# Reading the interface of a minibinder for ribosomal protein bS20

A phenylalanine on a loop, set among helices rich in arginine and lysine, is the most distinctive residue of this site. It belongs to the target, small ribosomal subunit protein bS20 from Gammaproteobacteria.

Target sequence: MANSPQSKKRARQNENSRKHNTSLRSMARTYMKKIHVQIAEGNYEGAKAAFLQAQPILDSMINKGIFPKNKVARIKSRLNVKVKALQAA

Starting minibinder, 63 residues: MKLTKRQRLRRLKLEAYMDVVEFLEEEAKDEGEGSEEILEEIEWWKRKIAELMEEIEEDEEEQ

In silico complex, binder last:
Amino acid sequence: MANSPQSKKRARQNENSRKHNTSLRSMARTYMKKIHVQIAEGNYEGAKAAFLQAQPILDSMINKGIFPKNKVARIKSRLNVKVKALQAA
Amino acid sequence: MKLTKRQRLRRLKLEAYMDVVEFLEEEAKDEGEGSEEILEEIEWWKRKIAELMEEIEEDEEEQ
């Protein structure tokens, strides 16, 4: 089966864009899991530090069109509540 | 019957795990076909949740 050069080029460009967005989403998931793991461990200082580190990452996902603004706002709100609850525990 | 500090932290741990699952389920929907790895991770976290719920139930039965 023969493939045209333009068909291969387009498929490769689409694959690279998909891999880039997947990589950005994977990075966000890693930062998210880090915070939740620290909360689960009962480590307030670790959770607070991880949350602060993750906030600019999550904000950048809005600007890059990876996450809707409302999704990021919900994530931040829920994490803030849990980090504060961890401090009070 | 008051919750101890450990019981409060354990419930917070459960809530944190549930938030991860919810986030990953949304990501799996958004990824569509390439979501197999995400689905496997969801199952791992769900197993952790189930284990934790059993621990909580056992503690509540120890009156």

Every structure and every verdict on binding here comes from computation, not from experiment.

The binder's first helix supplies most of the starting interface. Its early turns meet the target's C-terminal end, its middle passes the target's H36, and its F23 and E27 reach that loop phenylalanine, F67. The second helix adds contacts with the target's R29 and K33. Each step alters the running best, initially the starting design, and changes always refer to binder residues.

## The target's basic side chains

What happens with D19W + W45Q? The variant is a poorer predicted binder. On the first helix, D19 rests against the target's H36 and forms a salt bridge with K82, whereas tryptophan lies on I75, R78 and L79, and the binder's E15 takes over the K82 pairing. On the second helix, Q45 loses the contact W45 has with the target's K33. Either change could be responsible.

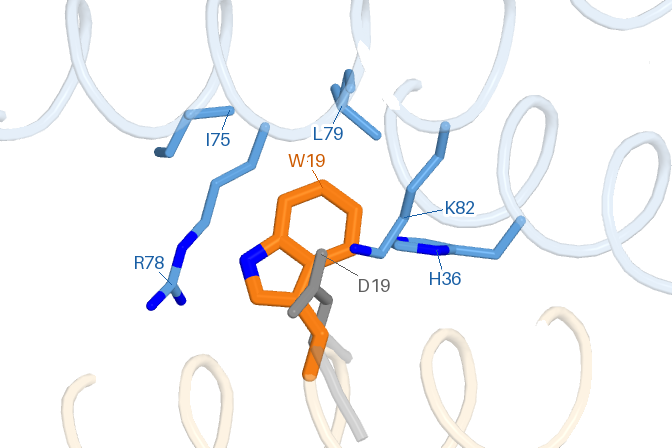
D19W beside target H36, I75, R78, L79 and K82, with the old side chain gray, the new one orange and the target's residues blue. The close-ups each come from a single predicted structure, whose polar contacts are dashed; the discussion ignores those that don't recur across predictions.

How does E22Q + E27W compare with the start? Predicted binding is weaker. Q22 reduces a salt bridge with the target's R78 to a hydrogen bond. W27 reaches the target's A28 and M61 but gives up the glutamate's pairing with R25, R29 and K71, and the binder's E26 also lets go of K71. Extra nonpolar contact seems not to repay the lost charge pairs.

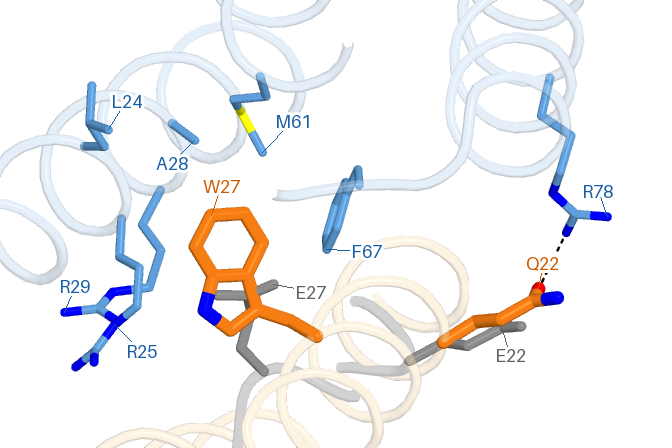
E27W and E22Q with target residues including R25, A28, R29, M61, F67 and R78.

What follows from K5I + E41W? The design is far inferior by the score. In the start, K5 touches the target's terminal A89, and E41 on the second helix pairs with the target's K33. The variant cannot be placed reliably on the target, so there are no new contacts to explain the drop.

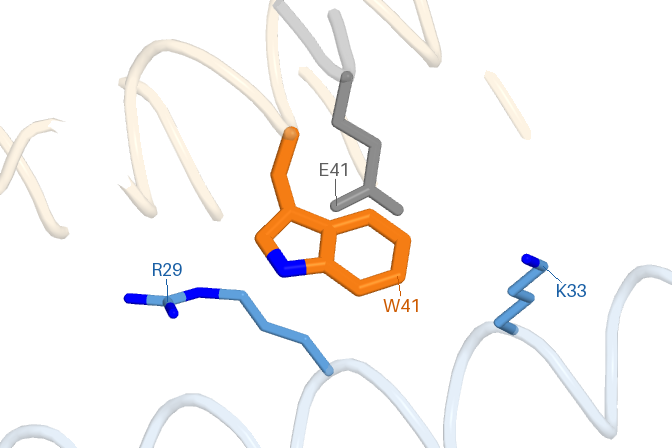
E41W with target R29 and K33.

Where does D19A + E27K leave the design? It is expected to be a weaker binder, and its position on the target is uncertain. Alanine removes the acid that pairs with the target's K82, while lysine brings positive charge to a position facing R25, R29 and K71. Repulsion is a plausible cause, though it is not tested alone.

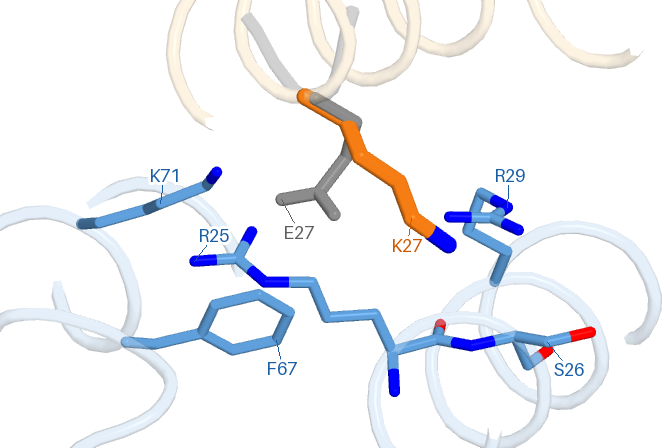
E27K, with the variant laid onto the earlier design's pose, near target R25, R29, F67 and K71.

What is the effect of K5R + D19E? Predicted binding is stronger, and both changes enter the running best. R5 keeps the contact with the target's A89 and adds a hydrogen bond to its backbone. E19, a methylene longer than aspartate, keeps the salt bridge to the target's K82, lies against R78 and K82, and hydrogen bonds to H36. Adding reach while preserving charge may outweigh the lost pairing of the binder's D30 with the target's K71.

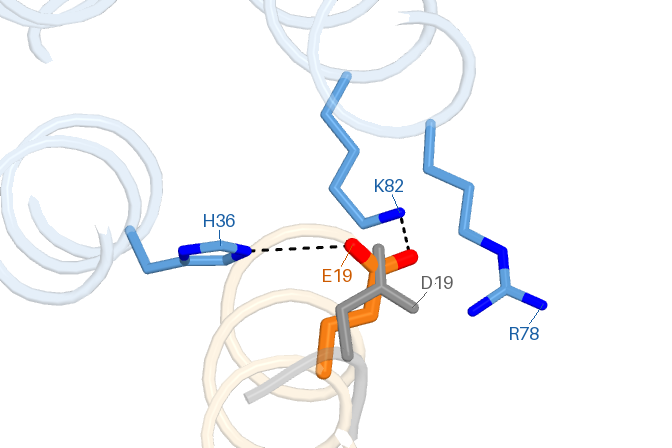
D19E with target H36, R78 and K82.

## Around the target's R29, M32 and K33

How does L24V + E41V fare? It is a much poorer predicted binder, with no dependable placement. In the running best, L24 leans on the target's R29 and E41 pairs with K33. Valine is shorter, uncharged and less suited to a helix, so the cost could lie in either contact or in the binder's own fold.

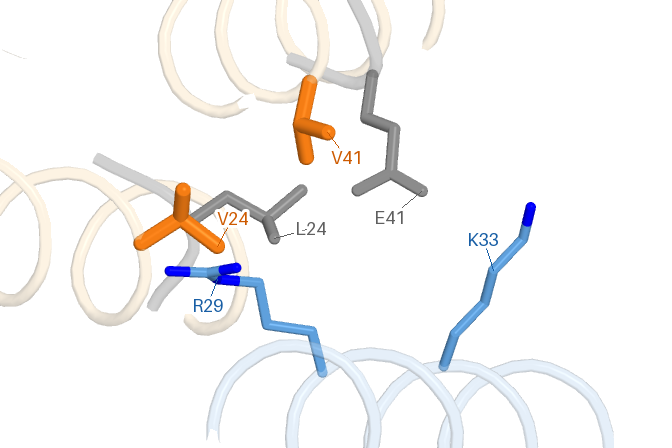
L24V and E41V with target R29 and K33.

What comes of V20F + D30A? The variant is superior by the score and becomes the running best. V20 touches only the target's H36, while the phenylalanine ring spreads across M32, K33 and H36. A30 surrenders a salt bridge and hardly reaches the target's R25. Elsewhere, the binder's E15 pairs with the target's K82 and its K13 bonds to the backbone of A40, although its E19 loses the bond to H36. The ring's wider coverage is a likely benefit, but the two changes are not separated.

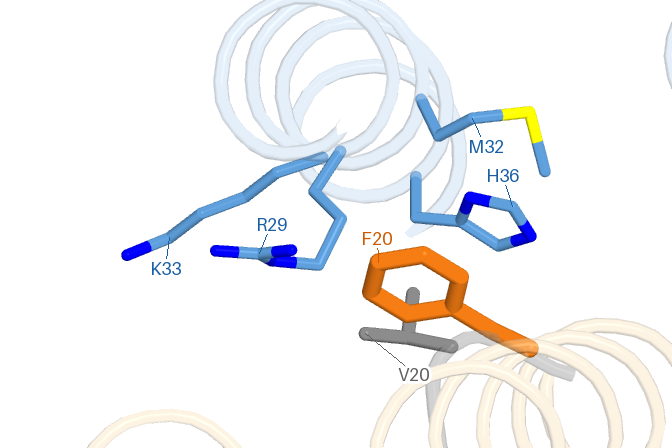
V20F with target R29, M32, K33 and H36.

What does F20D + F23I do? Predicted binding is far weaker, and no trustworthy complex emerges. The two original rings share the target's M32, with F23 also meeting R29, F67, K71 and I75. Replacing one with a small acid and the other with a smaller, branched side chain probably strips the interface of its nonpolar center.

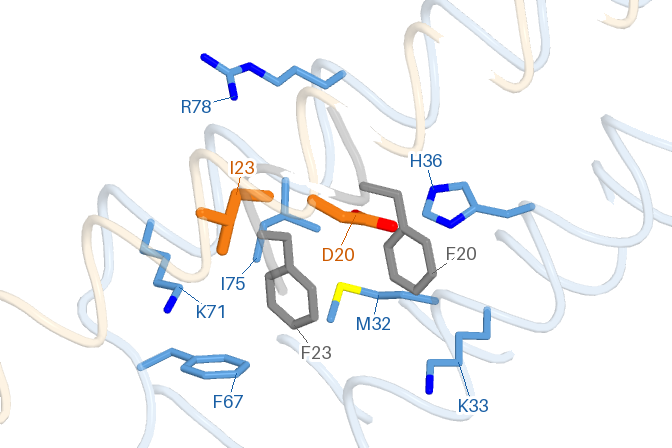
F23I and F20D with target residues including M32, H36, F67 and I75.

How does the design respond to E22Q + L24F? It is expected to be a much weaker binder. Q22 has no lasting contact where glutamate pairs with the target's R78, and F24 lies on R29 as leucine does, finding no new partner. The binder also loses the K13 hydrogen bond and E15's hold on the target's K82. This second setback involving E22Q suggests that the acid matters, without clearing L24F.

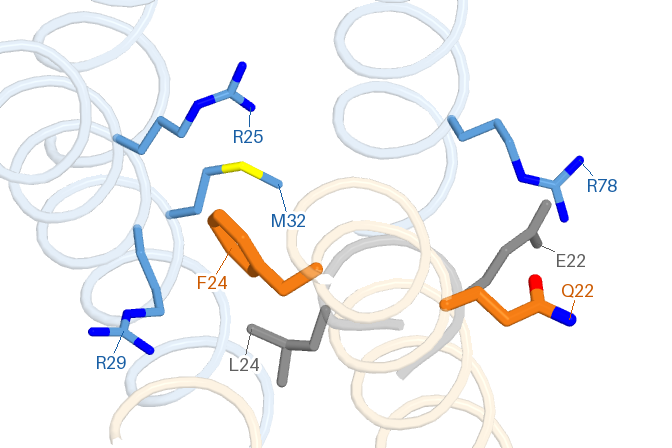
L24F and E22Q with target R25, R29, M32 and R78.

## Along the binder's first helix

What is the result of R5G + E15M? Predicted binding is about the same, so the running best stands. Glycine gives up the contacts with the target's A89, and M15 still rests on K82 but cannot form a salt bridge. The binder's E31 gains a pairing with the target's R29. The lost interactions appear either dispensable or offset.

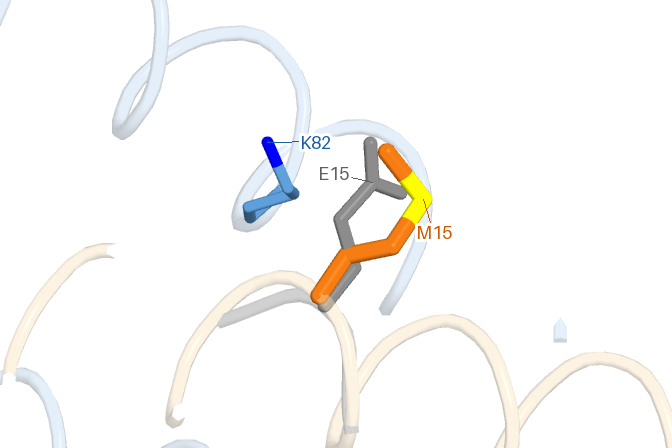
E15M with target K82.

How does L24P + E26K turn out? It is far inferior by the score, and the binder's placement is unresolved. Proline, which lacks the backbone hydrogen a helix uses, replaces the leucine on the target's R29. Lysine replaces an acid paired with the target's K71 and R74. A distorted helix and charge repulsion are both reasonable suspects.

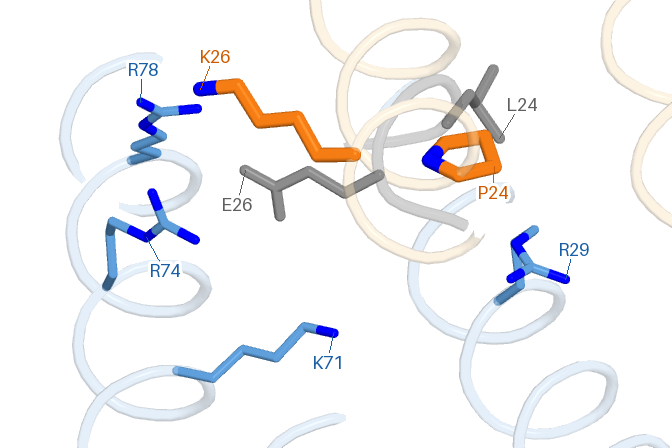
E26K and L24P with target R29, K71, R74 and R78.

What does A16T + I38E bring? The variant is a poorer predicted binder. T16 touches the target's H36 and I39 but lacks alanine's backbone hydrogen bond to H36 and its contact with K82. On the second helix, E38 adds a salt bridge to the target's R29, which isoleucine only touches, yet the binder's E27 loses its own bridge to that arginine. The new acid may simply take a partner from an existing one.

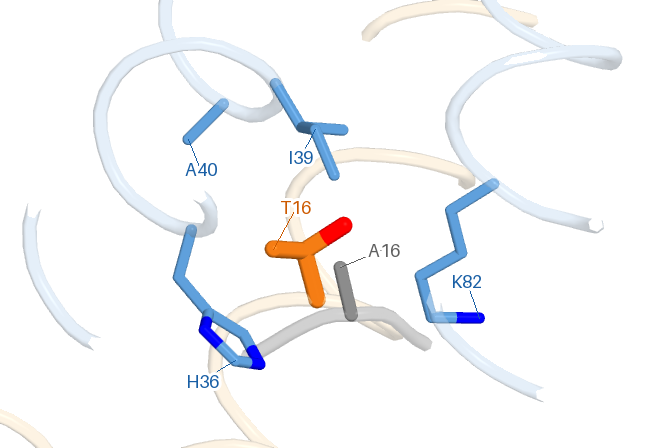
A16T with target H36, I39, A40 and K82.

What happens under L12D + E22Y? Predicted binding is weaker. L12 nestles against the target's K82, A85 and L86, and E22 pairs with R78, but neither replacement holds a stable contact. Aspartate is probably too short and polar for the leucine's patch, and tyrosine offers the arginine no negative charge.

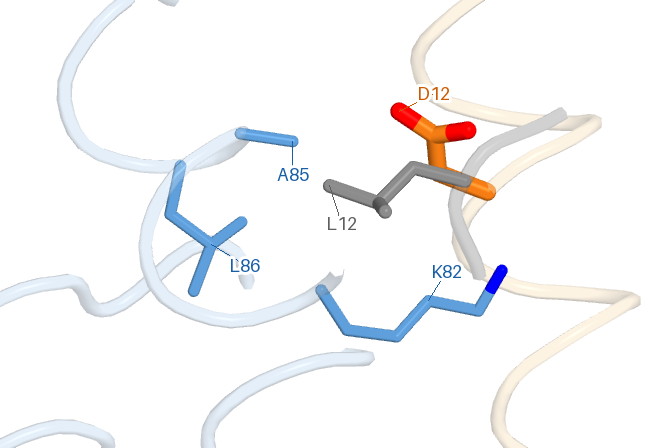
L12D with target K82, A85 and L86.

How does R5M + E27F + I38R compare? It is a far poorer predicted binder. M5 touches the target's A89 without the hydrogen bond. F27 spreads onto the target's M61 and I66 but forfeits the salt bridges to R25, R29 and K71, while R38 puts a positive charge beside the target's R29. As with tryptophan at position 27, broader packing accompanies a worse result, here perhaps aggravated by repulsion.

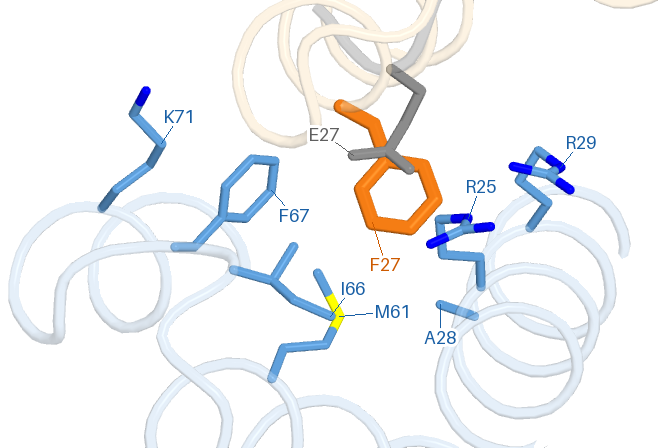
E27F with target residues including R25, R29, M61, I66, F67 and K71.

What follows from F23Q + E26D? Predicted binding is much weaker. Q23 retains the target's M32 but loses R29, F67, K71 and I75. D26 keeps its charge yet only grazes the target's K71 and R74, where glutamate forms salt bridges. Both results suggest that side chains here need enough bulk or length to meet their partners.

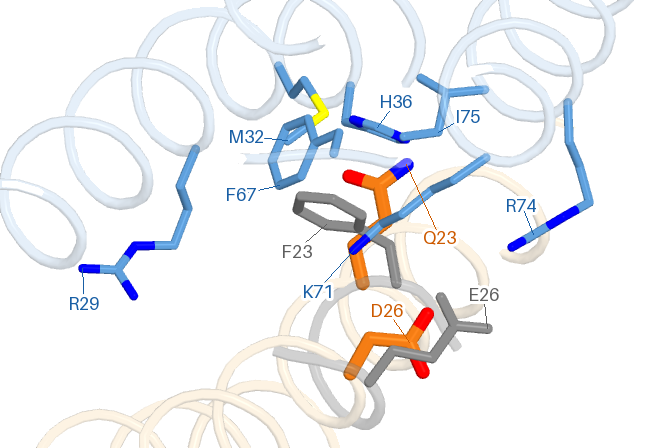
F23Q and E26D with target residues including M32, F67, K71, R74 and I75.

## The target's C-terminal tip

What is the effect of M1P + R5K? The variant is about level by the score and is not kept. Position 1, in a loop, has no persistent target contact as either residue. K5 still touches the target's A89 but lacks arginine's hydrogen bond, which suggests that this bond contributes little.

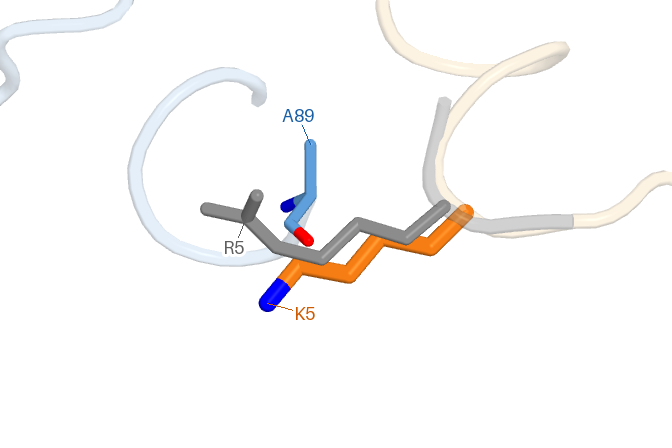
R5K with target A89.

And what of R5K + M53K? Predicted binding is essentially unchanged, and the running best stays. K5 again touches the target's A89 without the bond, and position 53 on the second helix stays out of contact. The binder's E41 gains a salt bridge to the target's K33 as its E15 loses one to K82, shifts that may roughly cancel.

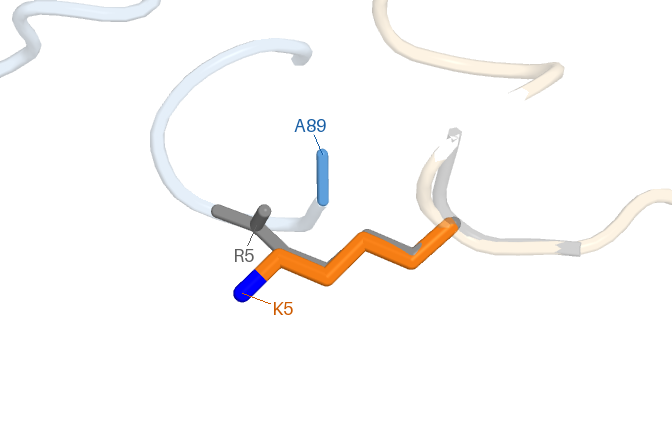
R5K beside target A89.

## Between the target's H36 and K82

How does E19T + F20Y fare? It is a comparable predicted binder and is not carried forward. Y20 covers the target's M32, K33 and H36 just as phenylalanine does. T19 touches the target's H36 in place of R78 and K82, while the binder's E41 pairs with K33. Either ring appears acceptable, and an acid at position 19 is evidently not essential in this setting.

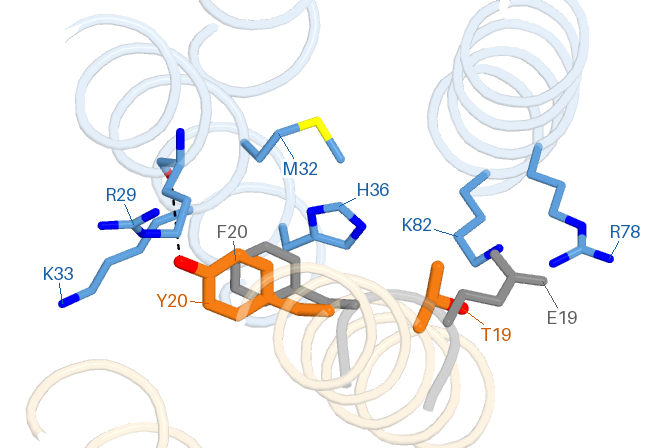
F20Y and E19T with target residues including M32, K33, H36, R78 and K82.

What comes of E15A + E19D + W45F? The variant is expected to be a stronger binder and becomes the running best. A15 all but leaves the target's K82, while D19 pairs with both R78 and K82, where glutamate bridges only to K82. On the second helix, F45 meets the target's V37, whereas W45 in the preceding running best lies on H36. Removing E15 may let the restored aspartate serve both basic residues, though no single change can take the credit.

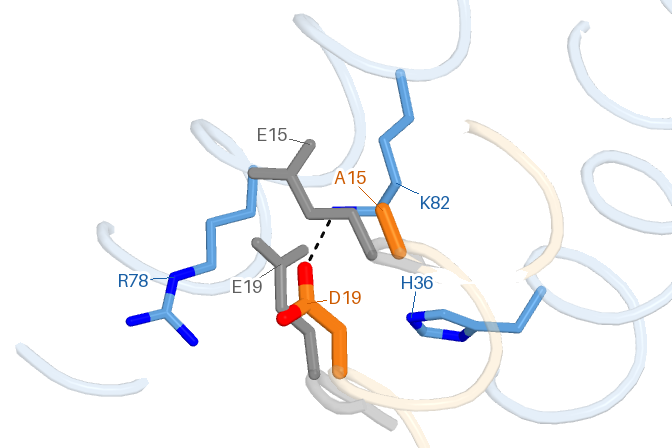
E19D and E15A with target H36, R78 and K82.

## The whole interface

That design is the best overall, a far better predicted binder than the start, with a confidently modelled interface. It carries K5R + E15A + V20F + D30A + W45F, with position 19 back at its original aspartate.

Final sequence: MKLTRRQRLRRLKLAAYMDFVEFLEEEAKAEGEGSEEILEEIEWFKRKIAELMEEIEEDEEEQ

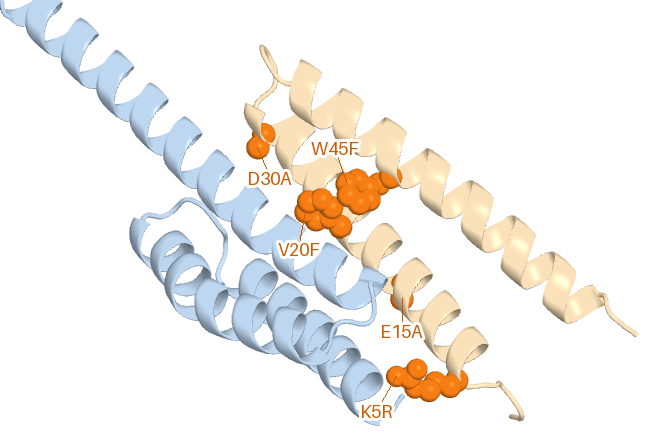
The whole final complex, with the target pale blue, the binder pale orange and the side chains that differ from the start as orange spheres.

The predictions favor a helix with an aromatic center flanked by acids, although every step combines changes, so each position's role is an inference. On the binder, F23 sits among the target's M32, F67 and I75, a phenylalanine or tyrosine at position 20 covers M32, K33 and H36, and a nonpolar L12 meets I39, A85 and L86. Glutamates suit binder positions 22, 26 and 27, which face the target's R78, its K71 and R74, and its R25, R29 and K71, respectively. The best design also pairs D19 with the target's R78 and K82, and its second helix lends support through I38, E41 and F45. Binder positions 1, 5, 15, 30 and 53 appear more forgiving.

The predictions disfavor positive charge at binder positions 26, 27 and 38, aromatic rings in place of the acids at 19, 22 and 27, and smaller or polar replacements for L12 and F23. Shortening E26, or replacing L24 or E41, also appears only in poorer variants. Against this basic surface, they favor adding nonpolar contact at the center while keeping the surrounding glutamates within reach of their partners.